# Reshaping a minibinder against an ascorbate-specific EIIA protein

Target, the ascorbate-specific PTS system EIIA component from Bacillota: MSDLIKKELIRIEDHANDWKDAIRIAAKSLLDNGYINEQYVEDMIKSVEDAGPYIVLAPNIAVPHARPNGNVDKMAISLTKLNEAVNFRNEEEDEDNWVRILFCLAAVDSSSHIVALQQLAVLLDSDEITDELINAKTEDEMLDIINKKLEEGNDD

Starting design, a 90-residue minibinder: MTEEELIQDFIELMEDYARNLREVNREARKAKRDIKKHLKLMKKADVKSAKDVVWEIGTIVVFFSYRNKEVDEKVLKRLEEIMKELEEKD

Co-folded model of the target and the binder:
Amino acid sequence: MSDLIKKELIRIEDHANDWKDAIRIAAKSLLDNGYINEQYVEDMIKSVEDAGPYIVLAPNIAVPHARPNGNVDKMAISLTKLNEAVNFRNEEEDEDNWVRILFCLAAVDSSSHIVALQQLAVLLDSDEITDELINAKTEDEMLDIINKKLEEGNDD
Amino acid sequence: MTEEELIQDFIELMEDYARNLREVNREARKAKRDIKKHLKLMKKADVKSAKDVVWEIGTIVVFFSYRNKEVDEKVLKRLEEIMKELEEKD
Repeated sequence: MSDLIKKELIRIEDHANDWKDAIRIAAKSLLDNGYINEQYVEDMIKSVEDAGPYIVLAPNIAVPHARPNGNVDKMAISLTKLNEAVNFRNEEEDEDNWVRILFCLAAVDSSSHIVALQQLAVLLDSDEITDELINAKTEDEMLDIINKKLEEGNDD
Repeated sequence: MTEEELIQDFIELMEDYARNLREVNREARKAKRDIKKHLKLMKKADVKSAKDVVWEIGTIVVFFSYRNKEVDEKVLKRLEEIMKELEEKD
């Protein structure tokens, strides 16, 4: 069993109104379960406003995050699938960044942040895993996909 | 597997690798731009703290590096298998 993403932090949503709404949607399970406060959500949004959509780290995938500043209670990752893609558009570069999958990352320190990123990067090593997540119909299916992929990596 | 099946697997593997190389290049260009943008923000008075910039550049670097490392390793492993199996059919 993997502790990377807990089932209660996996949500399937139909649509987001824009990229800000997508970040709020992705953060909601973390808020509801007490992992972060509202300031963390605002920090994530402001960081993208200031720097552009650097959090789109792979095709179809955004990893909303911010450096903690008293606003993360403990380490957690949420997973949100949007049935309709949202555009994290980079206006400066005239570039579309369509996103269907959001991993919202809340870490209490740099060590846990780096470890979580390493695990996410290994989990998301191909378009195949991304396509499986996009095609999943339930949160249980998404959890099974993630756990199966992580078990392949943990068997060494 | 027959030799024909192994050759077809090799063709598909190489086509996927070529596609992956194009994606890696796109991701690398974006990472470079994002890093440069963050470094510029660090130089502005109080727009973004140095600690925040280090955190966010670290995020970009770690994710890009590990994602691409794993993809290369998987292709190399399968390529070695195909080459070995073809040798065994001589």

The site combined a hydrophobic patch on the target (Leu57, Ile114, Leu117, Leu120, Ala121, Leu124) with Tyr54, His65, His113 and Arg67, edged by acidic residues including Glu92, Glu95 and Asp125. The binder met it mainly through helices 2 and 3.

All structures and outcomes here were computed, so real binding may differ. Each round was compared with the reference, the best design up to that point.

## Round 1: E56N

E56N was predicted to boost binding and became the reference. Like the glutamate, binder Asn56 hydrogen-bonded to target Ser47 and Tyr54 and packed against that tyrosine. These contacts did not explain the gain, but a neutral amide may be cheaper to bury than a carboxylate.

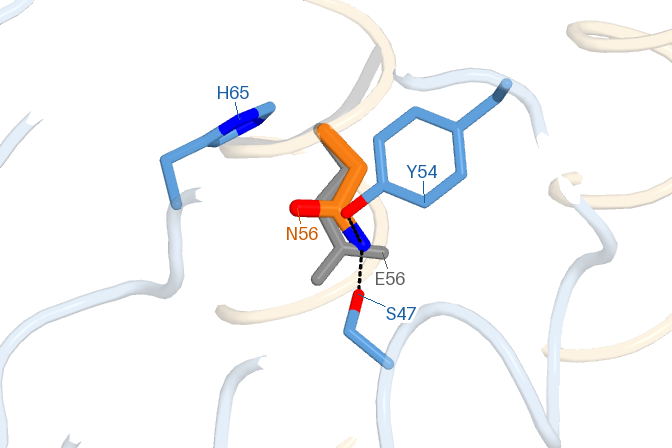
E56N beside target Ser47, Tyr54 and His65, with the old side chain gray, the new one orange and target residues blue. Here and below, any dashes link polar atoms that lie close in one sampled model; only those that persist from model to model count as bonds in the text.

## Round 2: L41R

L41R was predicted to diminish binding and was dropped. Binder Leu41 had rested on target Asp50 and Ala51; arginine kept Ala51, reached the Glu49 backbone and paired with Glu92. Meanwhile binder Arg33 lost target Glu93 and Glu95, so the new salt bridge may have come at the expense of existing contacts.

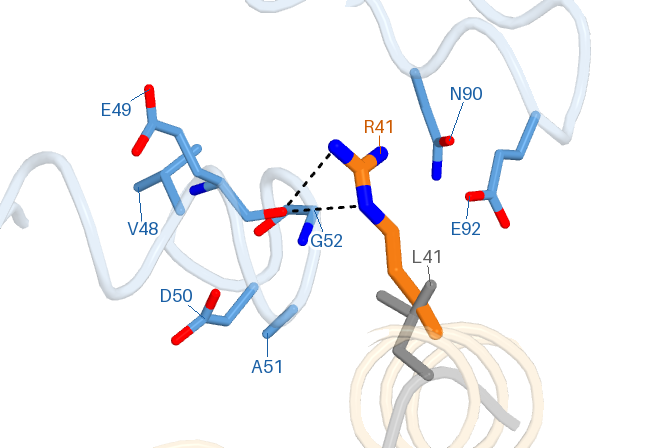
L41R near target Glu49, Asp50, Ala51 and Glu92, with the old binder laid onto the new pose.

## Round 3: W55L + F63L

Predicted binding fell sharply with W55L + F63L, and neither was kept. Binder Trp55 had spanned target Ala66, Arg67, Pro68, Asp109, Ser110 and His113, hydrogen-bonding to the last. Leucine lost that bond along with Pro68, Asp109 and Ser110. Binder Leu63 traded target Leu120 and Leu124 for Leu117. Losing either ring could have been responsible.

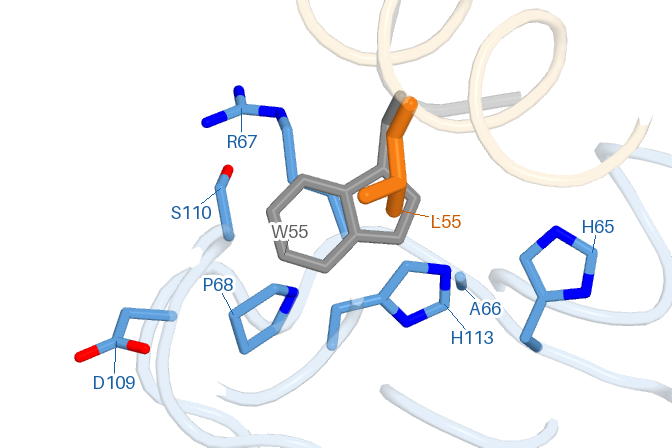
W55L among target Ala66, Arg67, Pro68, Asp109, Ser110 and His113.

## Round 4: R33Y

R33Y left predicted binding about the same and was not adopted. The binder's tyrosine gave up the salt bridge to target Glu95, stayed against Glu93, and added packing on Asn90 and a hydrogen bond to Glu92. Apparently this acidic loop could accept a neutral donor in place of a charge.

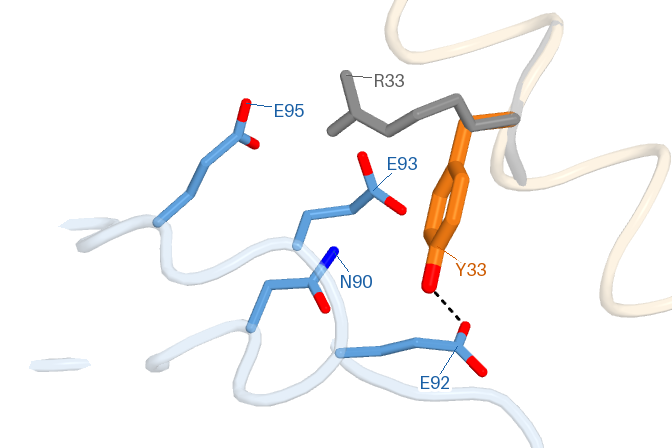
R33Y facing target Asn90, Glu92, Glu93 and Glu95.

## Round 5: F63R + K74V

F63R + K74V was predicted to diminish binding greatly and was discarded. The variant could not be placed reliably, so its contacts were unknown. Binder Phe63 had occupied the target's hydrophobic patch, and Lys74 had paired with target Asp125. Putting a charge in that patch was a plausible cause, although the lost lysine could also have mattered.

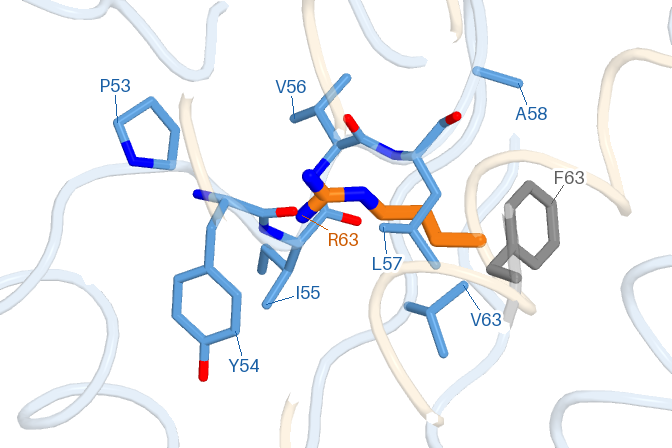
F63R near target Leu57, Ala58 and Val63, with the variant laid onto the earlier design's pose.

## Round 6: L41I + M42L

A boost in predicted binding made L41I + M42L the new reference. Binder Ile41 kept target Ala51 but no longer touched Asp50, while position 42 had no persistent target contact before or after. The contacts offered no clear explanation; a better fit within the binder was possible.

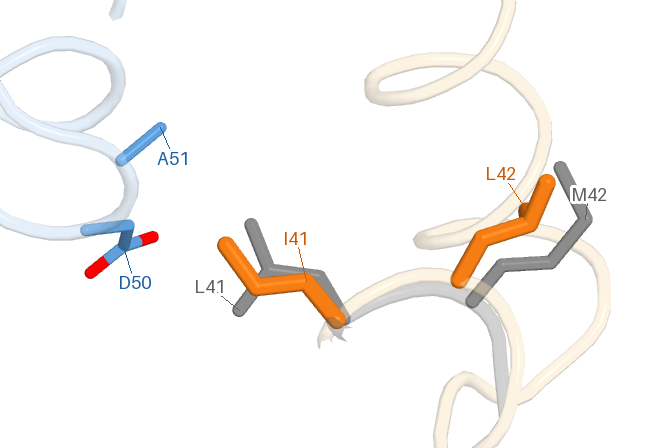
L41I + M42L near target Asp50 and Ala51.

## Round 7: V24T + D34N

V24T + D34N was predicted to boost binding substantially, and both were carried forward. Binder position 24 remained without a stable target contact, and Asn34 lay against target Tyr54 as the aspartate had.

The differences appeared along helix 2. Binder Arg26 paired with target Glu95, Lys37 bonded to the Ala51 backbone, and Lys30 switched from the Pro53 and Val56 backbones to Asn97. Removing an acid may have helped this helix settle against an acidic surface, but the two substitutions were not tested separately.

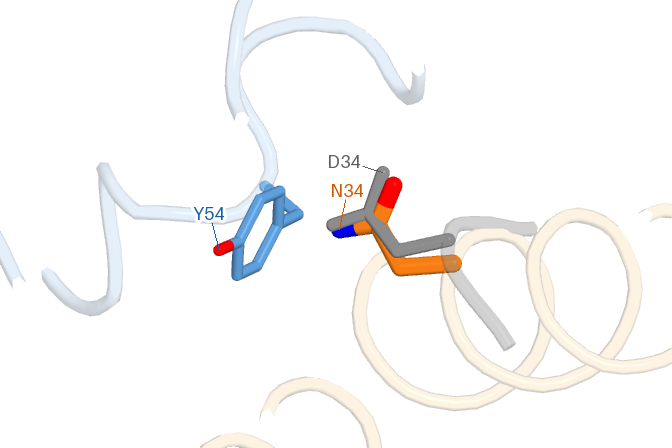
D34N against target Tyr54.

## Round 8: Y66H + M83Q

With Y66H + M83Q, predicted binding hardly moved, and the reference stayed. Binder His66 kept target Gln118 but lost the tyrosine's contact with Val122, and Gln83 sat on target Ser110 as methionine had. Both positions seemed to tolerate more polar side chains.

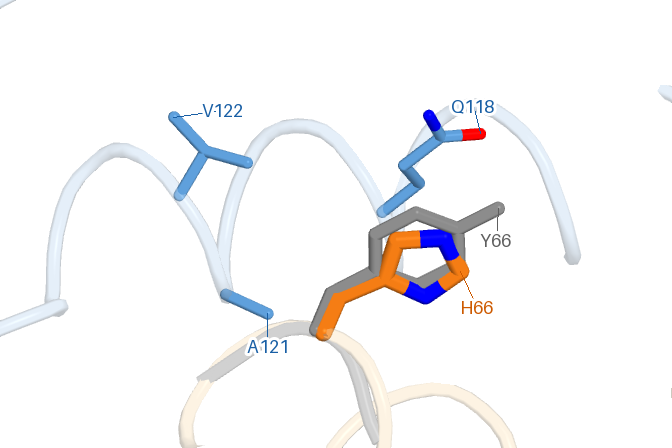
Y66H near target Gln118, Ala121 and Val122.

## Round 9: K37V + N56Y

K37V + N56Y made no appreciable difference to predicted binding and was set aside. Binder Val37 still touched target Ala51 but lost the backbone bond there and the Glu92 salt bridge. Tyr56 replaced the asparagine's hydrogen bonds with packing across target Ser47, Tyr54, His65 and Ala66, which may have offset the losses.

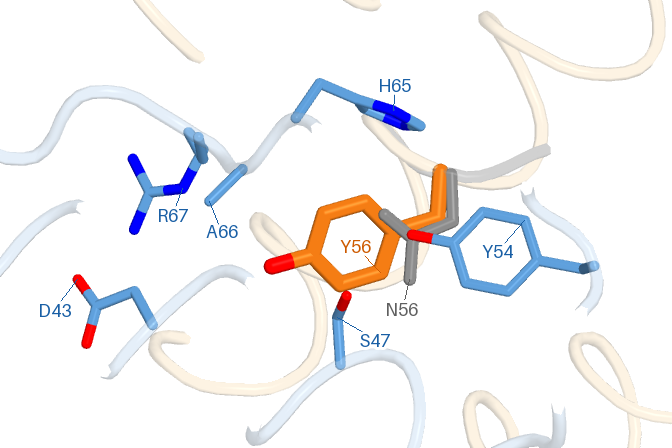
N56Y among target Ser47, Tyr54, His65 and Ala66.

## Round 10: D52N + N56S

Predicted binding held steady with D52N + N56S, which was not retained. Binder Asn52 only grazed target Arg67, where aspartate had formed a salt bridge. Ser56 kept its bond to target Tyr54 but lost Ser47. Neither missing interaction appeared essential.

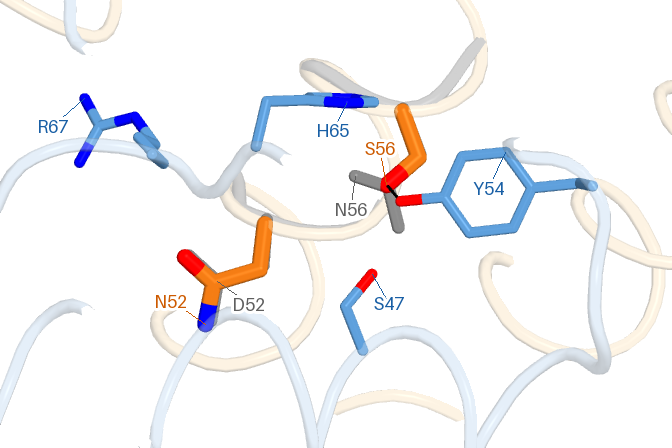
D52N + N56S near target Ser47, Tyr54, His65 and Arg67.

## Round 11: L79V + E87I

L79V + E87I was about neutral for predicted binding and went no further. Binder position 79 lost a faint contact with target Ile114. Glu87 had touched target Asp109 and hydrogen-bonded to Ser110, whereas isoleucine leaned on Arg67. New bonds from binder Asn56 to target His65 and from binder Glu80 to target Ser111 may have compensated.

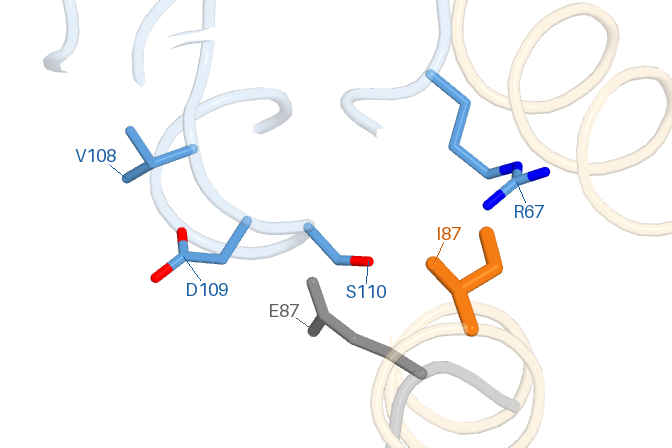
E87I near target Arg67, Asp109 and Ser110.

## Round 12: K84R

K84R was predicted to leave binding essentially unchanged, so lysine stayed. Binder Lys84 had brushed target Ser110 and Ser111, and arginine brushed only Ser110. Keeping the charge at so marginal a contact presumably altered little.

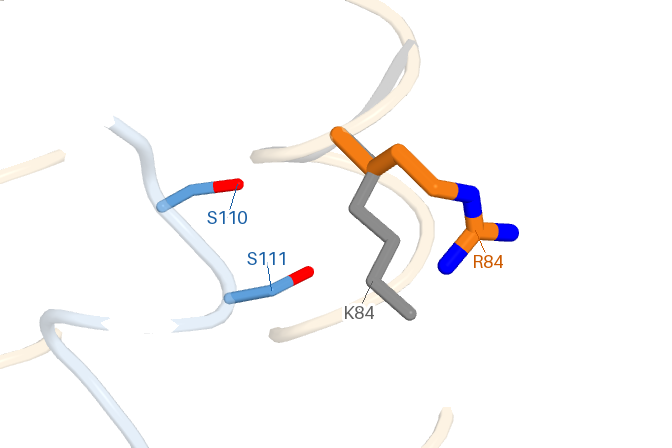
K84R beside target Ser110 and Ser111.

## Round 13: R26S + N56R

R26S + N56R roughly matched the reference in predicted binding and did not replace it. Binder Ser26 lost the salt bridge to target Glu95, and Arg56 packed against target Tyr54 without the asparagine's hydrogen bonds. Every residue tried at 56 touched Tyr54, suggesting that this packing, without an acidic group, was enough.

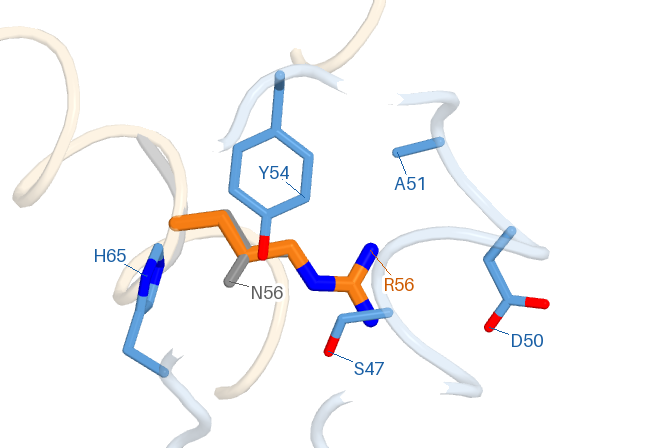
N56R near target Ser47, Tyr54 and His65.

## Round 14: F63L

On its own, F63L had little effect on predicted binding and was not kept. Binder Leu63 retained target Leu57 and Ala121, exchanging Leu120 and Leu124 for Val63 and Leu117. The patch seemed to accept an aliphatic side chain. This pointed to W55L as the main liability in round 3, although the reference had since changed.

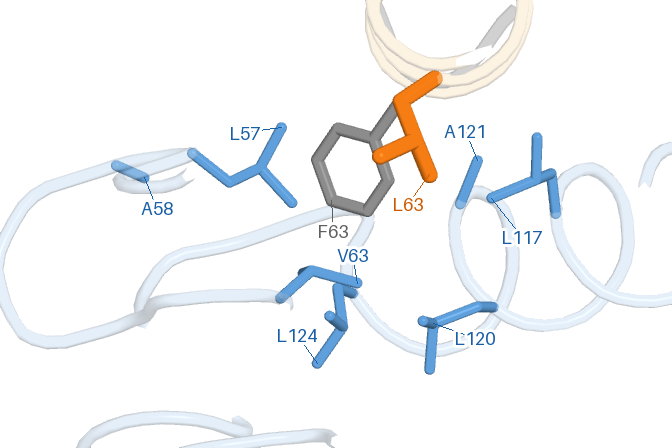
F63L among target Leu57, Val63, Leu117, Leu120, Ala121 and Leu124.

## Round 15: R26Y + F63W

No clear shift in predicted binding followed R26Y + F63W, and the reference stood. Binder Tyr26 replaced the salt bridge to target Glu95 with a hydrogen bond. Trp63 kept the phenylalanine's partners, adding target Val63 and a bond to the Leu57 backbone. The patch apparently had room for a larger ring.

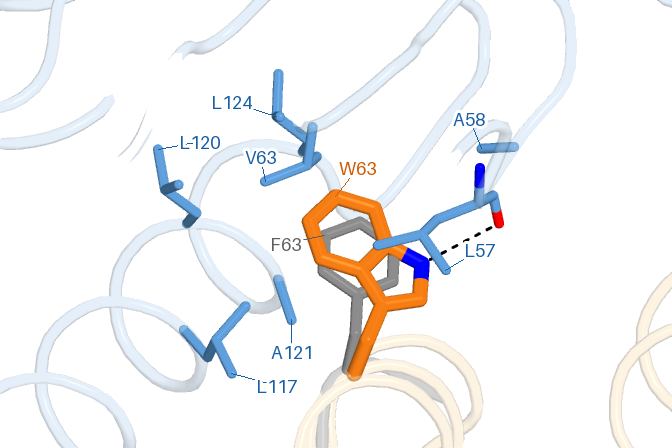
F63W among target Leu57, Val63, Leu120, Ala121 and Leu124.

## Round 16: E80D

E80D left predicted binding much as it was and was passed over. Both acids at binder position 80 lay against target Ile114, so the extra methylene probably contributed little.

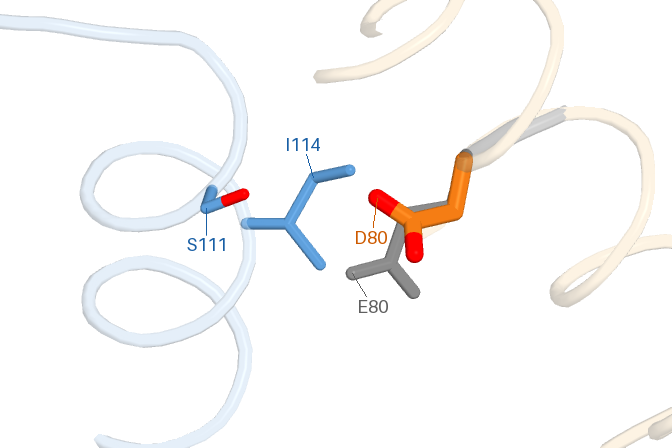
E80D near target Ser111 and Ile114.

## Round 17: K37L

Predicted binding was also largely unaffected by K37L, which was not adopted. Binder Leu37 scarcely reached target Ala51 and lost the lysine's backbone bond and Glu92 salt bridge. As with valine in round 9, those polar contacts seemed dispensable.

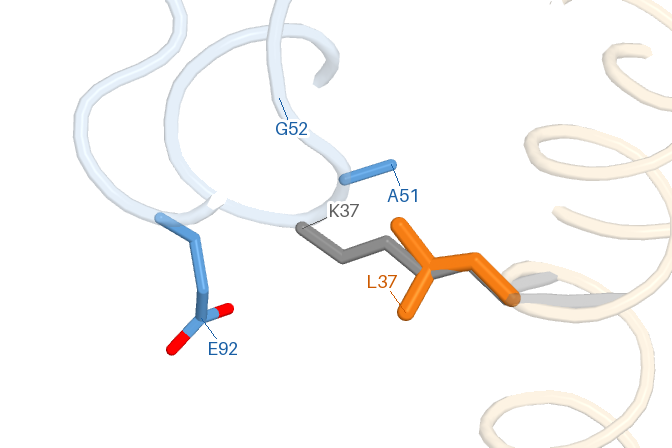
K37L near target Ala51, Gly52 and Glu92.

## What the target wants from a binder

The best design came from round 7 and carried V24T + D34N + L41I + M42L + E56N. It had a confidently modelled interface and was predicted to bind far better than the start.

Final design: MTEEELIQDFIELMEDYARNLRETNREARKAKRNIKKHLKILKKADVKSAKDVVWNIGTIVVFFSYRNKEVDEKVLKRLEEIMKELEEKD

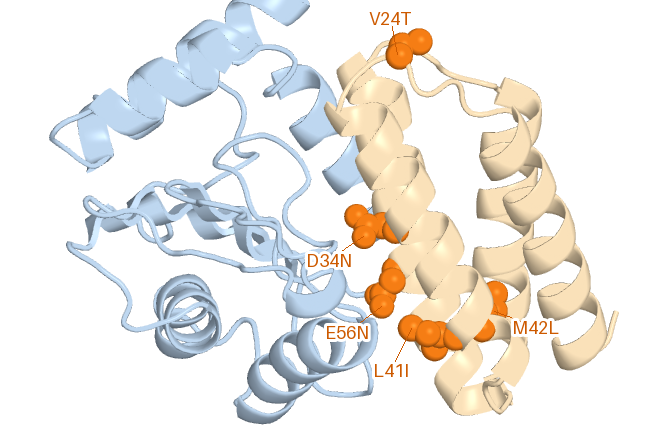
The final complex, with the target pale blue, the binder pale orange and side chains that differ from the start as orange spheres.

The predictions favored an interface centered on binder helix 3. Trp55 supplied a broad ring and a hydrogen bond to target His113, and was best left intact. Position 63 suited a hydrophobic residue, whether Phe, Leu or Trp, against target Leu57 and Ala121. Between them, binder Thr59 bonded to target His65 and His113 and Val62 covered target Ile114 and Leu117, though neither binder residue was varied.

Around target Tyr54, the predictions favored giving up acids: Asn at binder position 56 and, together with Thr24, Asn at 34. Beside target Ala51 they preferred a compact hydrophobic residue, Ile41, introduced with Leu42. Salt bridges from binder positions 26, 33, 37 and 52 looked individually replaceable, and the changes tried in helix 4 brought no gain. The predictions argued against Arg at 41 and, less certainly because each came in a pair, against shrinking Trp55 or placing a charge at 63.